Mutating a nanobody against an octopus leucine-rich repeat protein

The target is leucine-rich repeat and transmembrane domain-containing protein 2-like from Octopus vulgaris, possibly just one domain of it: MFRRTMKLMLAFMLTLYLRLFSEGHAVPDFCTKCRCNEFQTQISCASLRLITVPPAIPVNVEYLNLKNNKITNIGEQVFQNLTNLKKLELRNNEIQEIDEQAFHDLTNLKEL

The starting binder is a 112-residue nanobody (VHH): EVQLVESGGGLVQAGGSLRLSCVASGITLENHILAWYRQPPGNERDWVATIVLDVGVYADSVKGRFTVSRDNAKNTLYLQMNSLEPEDTATYYCWDWQESIWGQGTLVTVSS

Modelled complex:
Amino acid sequence: MFRRTMKLMLAFMLTLYLRLFSEGHAVPDFCTKCRCNEFQTQISCASLRLITVPPAIPVNVEYLNLKNNKITNIGEQVFQNLTNLKKLELRNNEIQEIDEQAFHDLTNLKEL
Amino acid sequence: EVQLVESGGGLVQAGGSLRLSCVASGITLENHILAWYRQPPGNERDWVATIVLDVGVYADSVKGRFTVSRDNAKNTLYLQMNSLEPEDTATYYCWDWQESIWGQGTLVTVSS
């Protein structure tokens, strides 16, 4: 009886621990690399020596700053579904190639 | 009022070259995504080239023959067309992606 109770407590504590880590890690993973505001509508990845655009950009982003990095390619799906994006900063990178479809989802883009 | 005005079209022999210009007024083209489209007689408007920052992206039919560029000081988008073919005959339009506006077009006729 005593050993079974302690095993159940340890299993519960491990399950709770893994759940908290999984939830925290999964949702804001992009925002551990870049600075995001509370609603993830303003995001800065400036001056991080990035060589690629980080995956999984938050879909509510309205302002995305990628200035002053070492990005070389803008692929087809990099800005996929970012329909709220109004301003994108890409200056001072090493861009050599842009996919012809890279910007087609950016229907609200006003500033680059 | 925001306007785009194309110029530089005309009659040219196959194998020849032309440079098209698109001058903007009411906006500054710097930091805009700009494109050239063309409409062959009796056909739909087809994408030709896009410029993002200083990087050009081209339709397969014009790669190696056409070069898109811009001069921010003159607020002008250019299309250099080399090795012209009769299939390049069309009205050429510039397009500003952020403003969602077209120019009025300039006719290019390539004779054999």

Every structure and binding outcome here comes from computational prediction, and nothing has been measured. Residues are numbered sequentially along each chain, without an antibody numbering scheme.

The site is a hydrophobic patch of loop and helix residues, with charged groups alongside. In the starting model, the binder's CDR2 lays Val52, Leu53, Val55 and Val57 across target Leu90, Arg91, Ile95, Ile98, Glu100, Phe103 and Leu112. In CDR1, Glu30 forms a salt bridge and Asn31 a hydrogen bond with target Arg91, while Ile33 rests on target Phe103 and Leu112. Framework Trp47 meets target Glu100, and CDR3 puts Trp97 against target Leu106 and Gln98 against target Lys110. Each trial mutates the working design, meaning the best binder so far.

1. Against the starting design, Trp97Lys likely wins on binding by a wide margin. The CDR3 tryptophan only leans on target Leu106. Lysine keeps that contact, adds target Phe103, and hydrogen bonds to the backbone of target Phe103 and His104. Its hydrocarbon stem probably suits the nonpolar surface while its amine reaches backbone carbonyls. Lys97 goes into the working design.

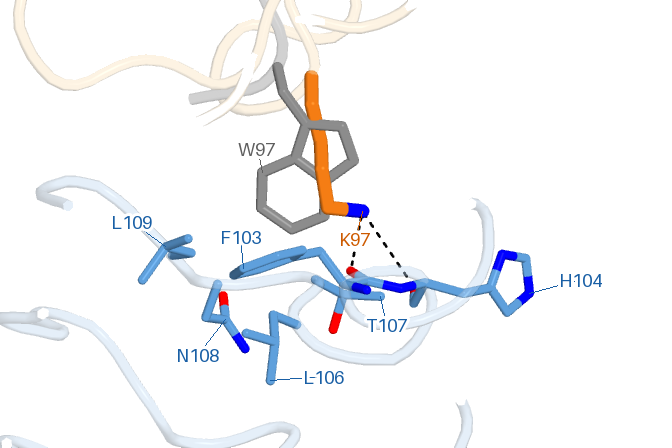
Trp97Lys, with the old side chain in gray, the new one in orange, and target residues including Phe103, His104 and Leu106 in blue. In every panel, a dashed line is a polar contact in that particular model; the text goes by what most predictions agree on, which may be fewer bonds.

2. One would expect the variant with Glu30Asn and Val57Lys to bind far more weakly than the working design. By now binder Glu30 only grazes target Arg91, while Val57 sits against target Ile98 and Glu100. The double mutant cannot be placed reliably on the target. A charge beside target Ile98 may be costly despite the nearby glutamate, but either mutation could be responsible. Both are dropped.

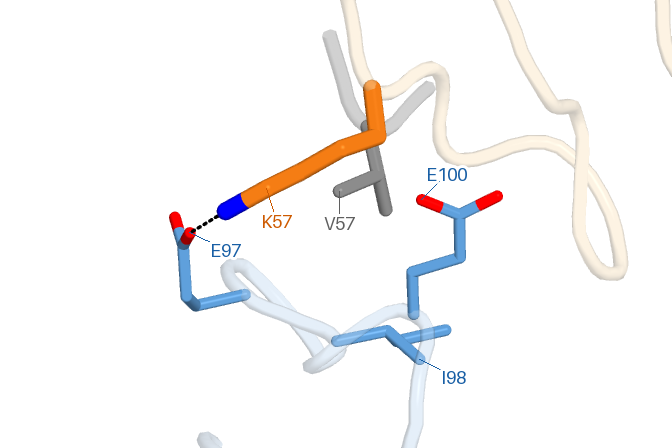
Val57Lys beside target Glu97, Ile98 and Glu100.

3. The Asn31Leu mutation is predicted to be neutral for binding. Leucine cannot make the side-chain hydrogen bonds that asparagine can, and this CDR1 position loses its bond to target Arg91. A main-chain hydrogen bond with target Leu112 appears instead. The arginine bond therefore seems dispensable in this setting, but with nothing gained, Asn31 stays.

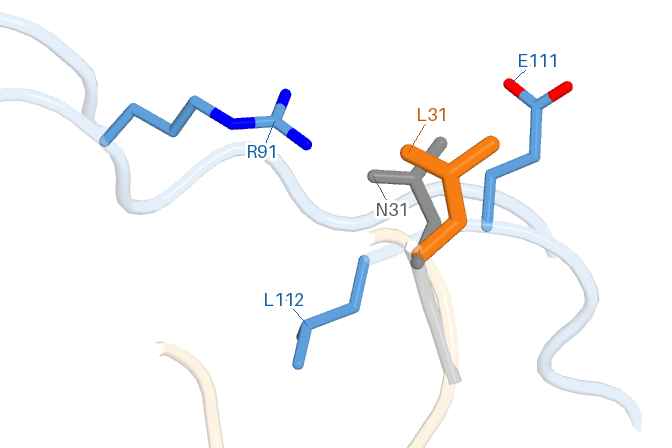
Asn31Leu with target Arg91, Glu111 and Leu112.

4. The computed verdict on Ile33Thr plus Leu53Val is greatly reduced binding. Binder Ile33 covers target Phe103 and Leu112, and binder Leu53 covers target Leu90, Arg91 and Leu112. With both shortened and one made polar, no dependable binding mode emerges. Losing nonpolar surface around target Leu112 is a plausible cause, though the two effects cannot be separated. Neither mutation is kept.

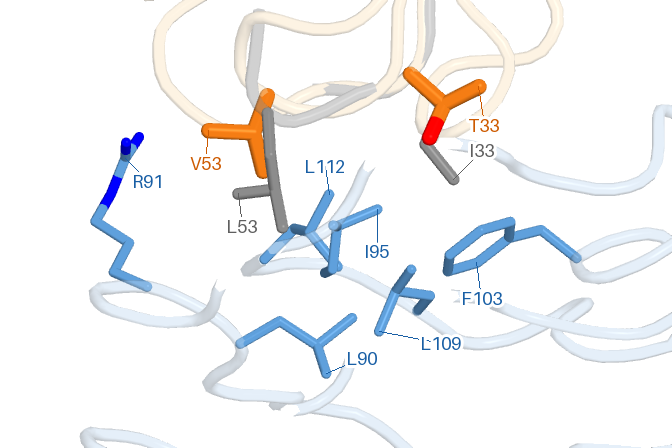
Leu53Val and Ile33Thr, with the variant overlaid on the earlier design's pose, near target Leu90, Arg91, Phe103 and Leu112.

5. Against the working design, Gln98Asp likely ties on binding. The CDR3 glutamine lies against target Lys110, so an acid there might look like a route to a salt bridge. Instead the nanobody docks differently, and the aspartate just brushes target Arg91 and Asn92. A tie in another orientation says little about the original contact, and Gln98 remains.

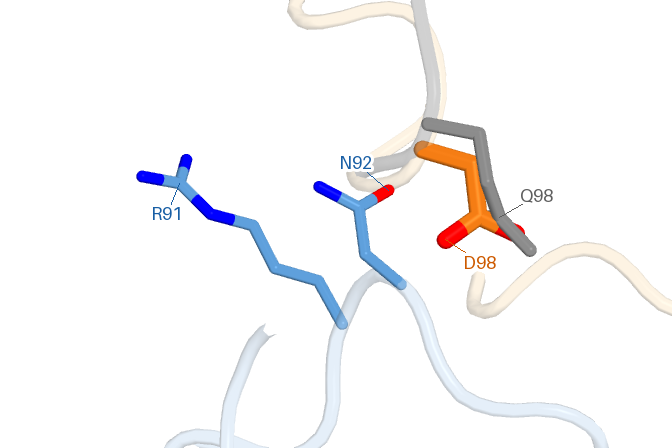
Gln98Asp near target Arg91 and Asn92, with the old binder overlaid on the new pose.

6. With Asn31Ile and Leu53Trp together, one would expect much weaker binding. Beforehand, binder Asn31 hydrogen bonds to target Arg91 and Leu53 fits against target Leu90, Arg91 and Leu112. Afterward the model finds no convincing placement. Tryptophan may be too large for that spot, or the branched isoleucine may disturb CDR1. The pair is discarded.

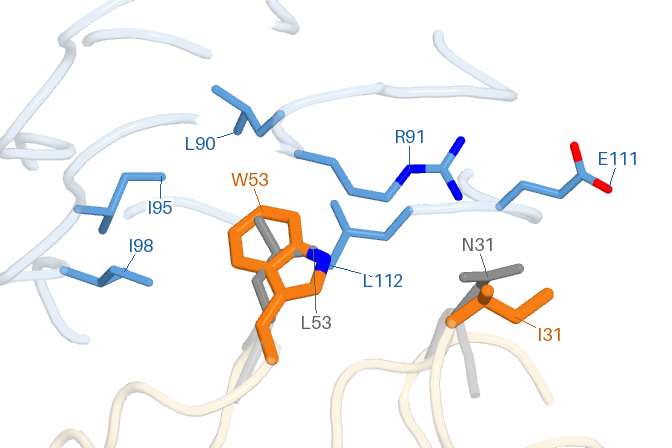
Leu53Trp and Asn31Ile among target residues including Leu90, Arg91, Ile95 and Leu112.

7. The Leu53Gln mutation is predicted to hurt binding badly. Leucine's contacts with target Leu90, Arg91 and Leu112 give way to a complex too uncertain to interpret. Glutamine is of broadly similar size, so polarity is the likelier problem: an amide between two target leucines would give up water and get little back. Leu53 is retained.

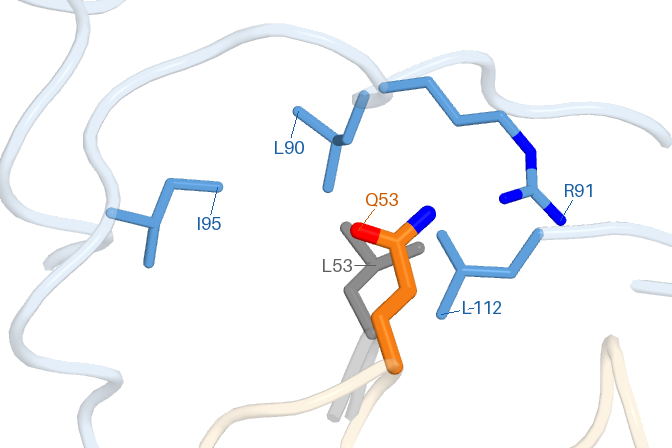
Leu53Gln with target Leu90, Arg91, Ile95 and Leu112.

8. For Leu53Met with Lys97Leu, the modelled verdict is reduced binding. Methionine keeps target Leu90 but loses target Arg91 and Leu112. In CDR3, leucine still touches target Phe103 and trades target Leu106 for Leu109, but it has no amine to bond with the backbone of target Phe103 and His104. Either loss could explain the decline, and neither mutation goes forward.

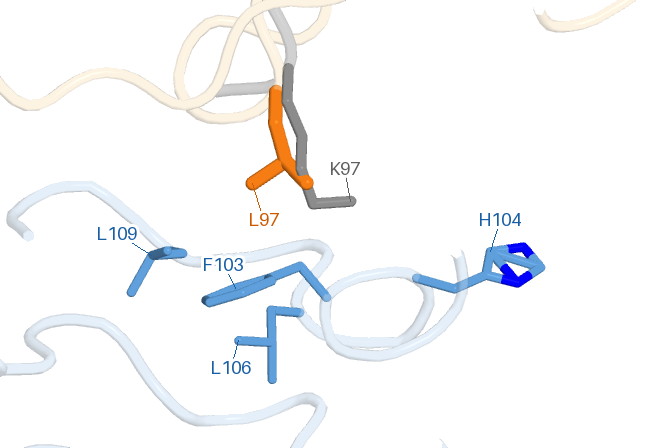
Lys97Leu next to target Phe103, His104, Leu106 and Leu109.

9. Val52Met likely loses to the working design on binding. The longer CDR2 side chain touches the same target residues as valine, Ile98 and Phe103, while binder Lys97 loses its contact with target Leu106. This suggests that, with these neighbors, the extra bulk nudges the interface without reaching new surface. The working design is unchanged.

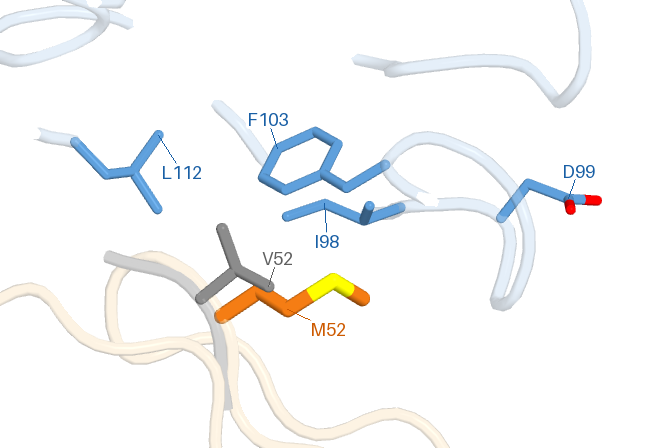
Val52Met with target Ile98, Asp99, Phe103 and Leu112.

10. One would expect the Val57Tyr variant to bind far more weakly than the working design. Valine sits against target Ile98 and Glu100, and with tyrosine there the nanobody has no well-defined position. The ring may simply need more room than is available, which would also fit the long lysine in trial 2. Tyrosine is rejected.

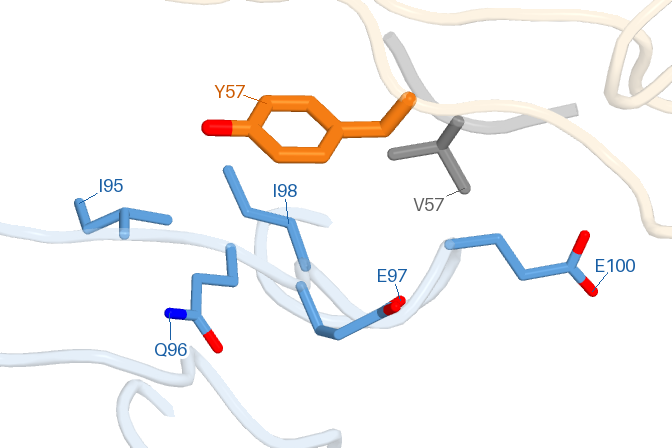
Val57Tyr alongside target Ile95, Gln96, Glu97, Ile98 and Glu100.

11. Combining Val52Met and Val57Ala is predicted to help binding. Where binder Val52 meets only target Ile98 and Phe103, methionine now also reaches target Leu90, Ile95 and Leu112. Alanine keeps target Ile98 and lets go of target Glu100. Since the same methionine loses by itself in trial 9, the smaller residue at 57 probably lets CDR2 settle so that the longer one fits. Alanine is not tested alone, so its independent value is unknown. Both join the working design.

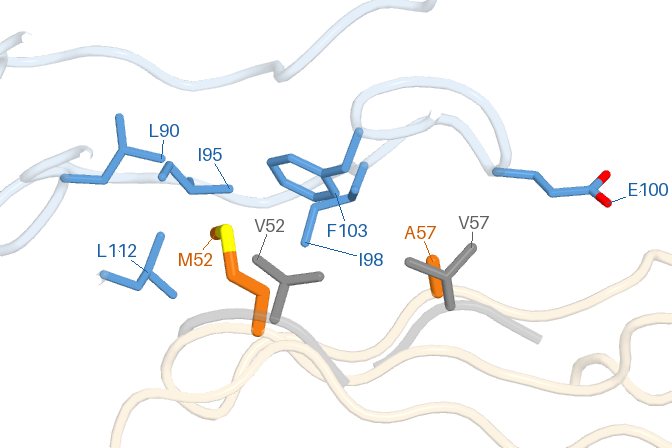
Val52Met and Val57Ala with target Leu90, Ile95, Ile98, Glu100, Phe103 and Leu112.

12. The predicted verdict on Glu30Asp is reduced binding. In the working design this CDR1 glutamate has no consistent partner on the target, and the shorter aspartate, with the same charge, only skims target Arg91. The contacts do not explain the loss. Glu30 stays.

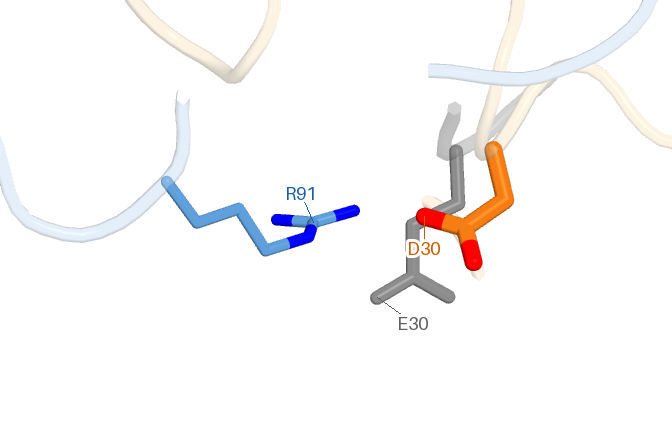
Glu30Asp and target Arg91.

13. Against the working design, Val55Met likely loses heavily on binding. The CDR2 valine spans target Ile95 and Ile98, whereas methionine touches only the former. Binder Lys97 also comes off target Leu106. A compact, branched side chain seems to fit here, and a longer one may shift the binder enough to affect CDR3. Val55 is kept.

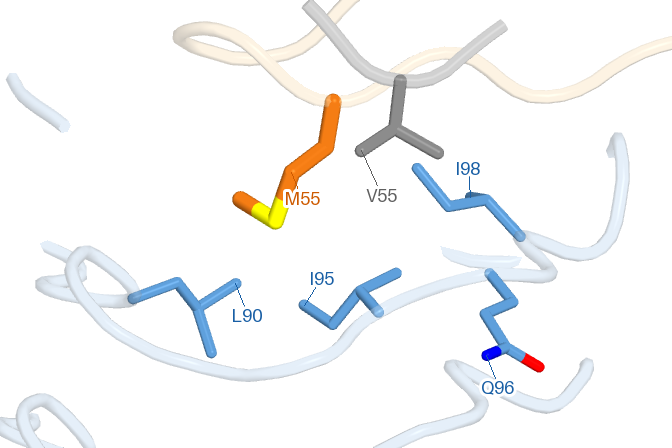
Val55Met near target Leu90, Ile95, Gln96 and Ile98.

14. The Leu53Asn variant would be expected to bind more weakly than the working design. Asparagine still touches target Arg91 and Leu112 but no longer reaches target Leu90. As with glutamine, an amide appears to be a poor substitute for hydrocarbon here. The penalty is milder than in trial 7, although the surrounding design also differs. The mutation is dropped.

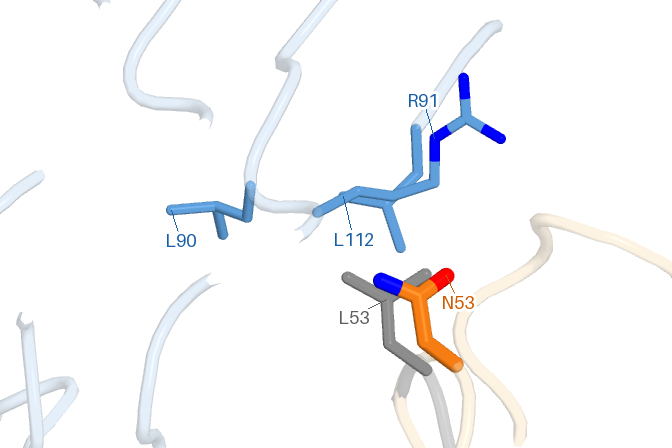
Leu53Asn with target Leu90, Arg91 and Leu112.

15. The Asn31Gly mutation hurts predicted binding. The hydrogen bond to target Arg91 is replaced by a main-chain bond with target Leu112. Leucine makes that same exchange and ties in trial 3, so these contacts alone cannot account for the result. Glycine may loosen CDR1, or the position may matter more now that CDR2 has changed. Asn31 remains.

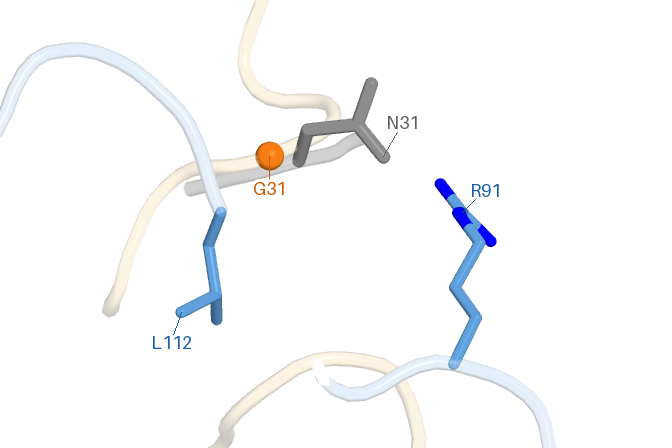
Asn31Gly beside target Arg91 and Leu112.

16. The computed verdict on Leu53Asp is sharply reduced binding. Leucine lies against target Leu90, Arg91 and Leu112, but the aspartate variant yields no trustworthy complex. Although the arginine could in principle pair with an acid, burying a charge beside two leucines probably costs much more than that pairing returns. Aspartate is not adopted.

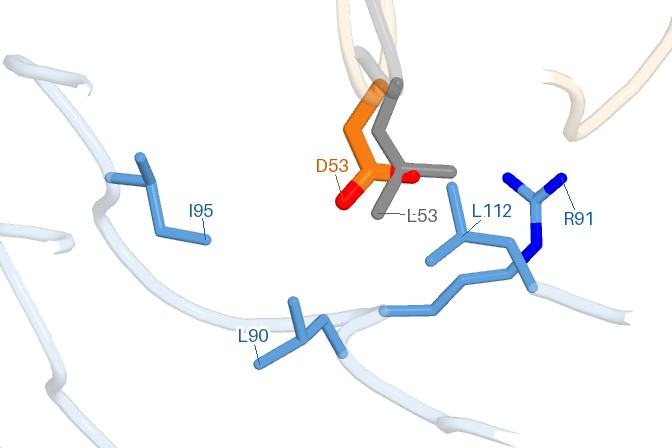
Leu53Asp, with the variant overlaid on the earlier design's pose, near target Leu90, Arg91, Ile95 and Leu112.

17. Lys97Gly likely loses to the working design on binding, and by a lot. At this stage the lysine lies along target Phe103 and Leu106 and hydrogen bonds to the backbone of both. Glycine removes stem and amine together, and the docking becomes uncertain. This supports the lysine's role as an anchor, though added CDR3 flexibility could contribute. Lys97 stays.

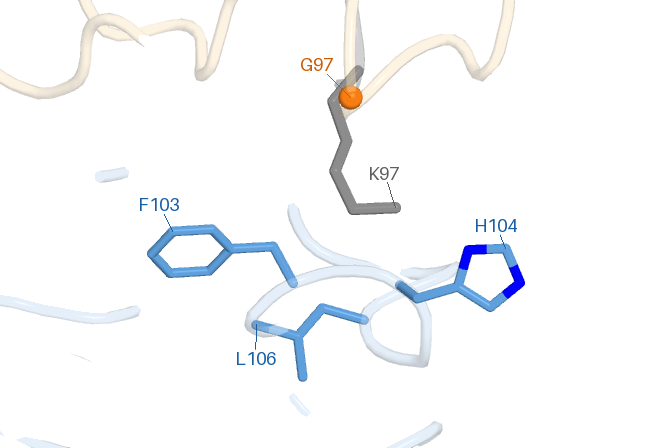
Lys97Gly with target Phe103, His104 and Leu106.

18. One would expect Asn31Tyr to weaken binding greatly relative to the working design. Tyrosine rests against target Arg91 but does not reproduce asparagine's hydrogen bond. It also lacks the main-chain bond to target Leu112 seen with leucine and glycine. The ring may be too bulky to let CDR1 make either interaction, and the mutation is discarded.

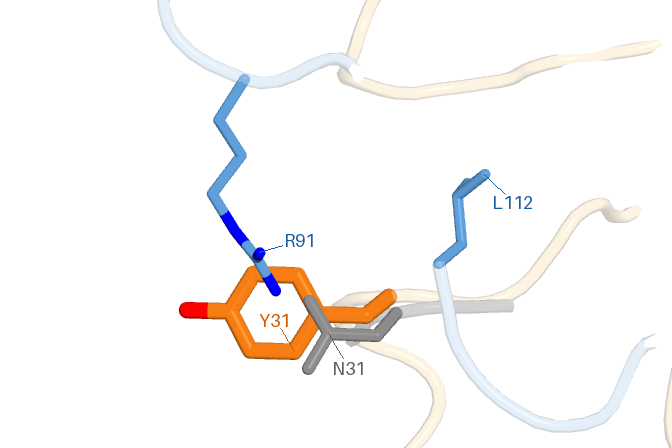
Asn31Tyr next to target Arg91 and Leu112.

19. The Leu53Phe mutation is predicted to help binding. Phenylalanine touches the same target residues as leucine: Leu90, Arg91 and Leu112. Elsewhere, binder Val55 gains a contact with target Glu97, and binder Gln98 gains a backbone hydrogen bond to target Lys110. The flat, nonpolar ring plausibly fills the space more completely and seats the neighboring loops better. Phe53 is carried forward.

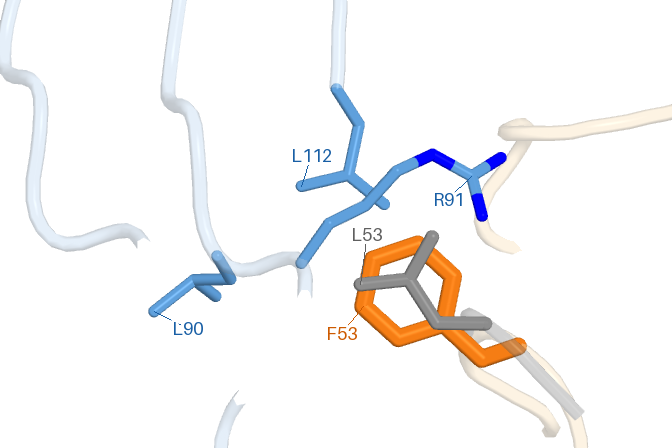
Leu53Phe with target Leu90, Arg91 and Leu112.

The best design overall carries Val52Met, Leu53Phe, Val57Ala and Trp97Lys. Its interface is modelled with confidence, and it is predicted to bind far better than the starting nanobody.

Its sequence is: EVQLVESGGGLVQAGGSLRLSCVASGITLENHILAWYRQPPGNERDWVATIMFDVGAYADSVKGRFTVSRDNAKNTLYLQMNSLEPEDTATYYCWDKQESIWGQGTLVTVSS

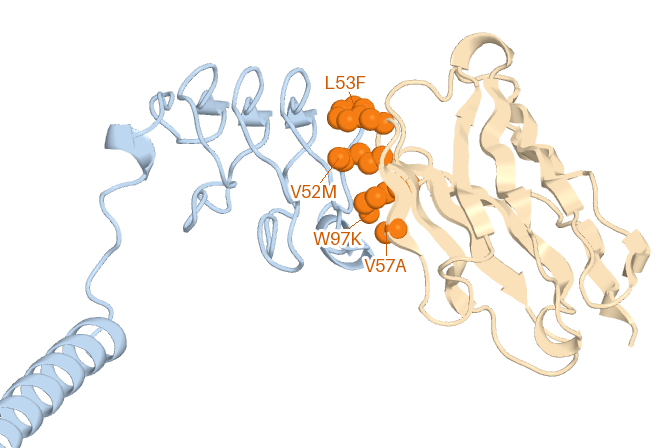
The whole final complex, with the target in pale blue, the binder in pale orange, and the side chains changed from the start as orange spheres.

For this target, the predictions favor a closely fitted hydrophobic center. Binder Met52 reaches across target Leu90, Ile95, Ile98, Phe103 and Leu112, with Phe53 and Ile33 covering parts of the same patch. Binder position 53 does best with phenylalanine, and leucine is workable. Its CDR2 neighbors do best small, with valine at 55 and alanine at 57, and methionine at 52 pays off only when that alanine accompanies it.

Around this center, the predictions favor lysine at binder position 97, where one side chain both lies on target Phe103 and Leu106 and bonds to their backbone. Nothing tried improves on binder Asn31 facing target Arg91, or on binder Gln98 beside target Leu109 and Lys110.

The substitutions to avoid in the binder, by these predictions, are amides or an acid at 53, long or bulky side chains at 55 and 57, glycine at 31 or 97, tyrosine at 31 and aspartate at 30. None of the charges placed near an oppositely charged target residue brings a predicted gain, so nonpolar fit and hydrogen bonds to the target's backbone look like the better priorities.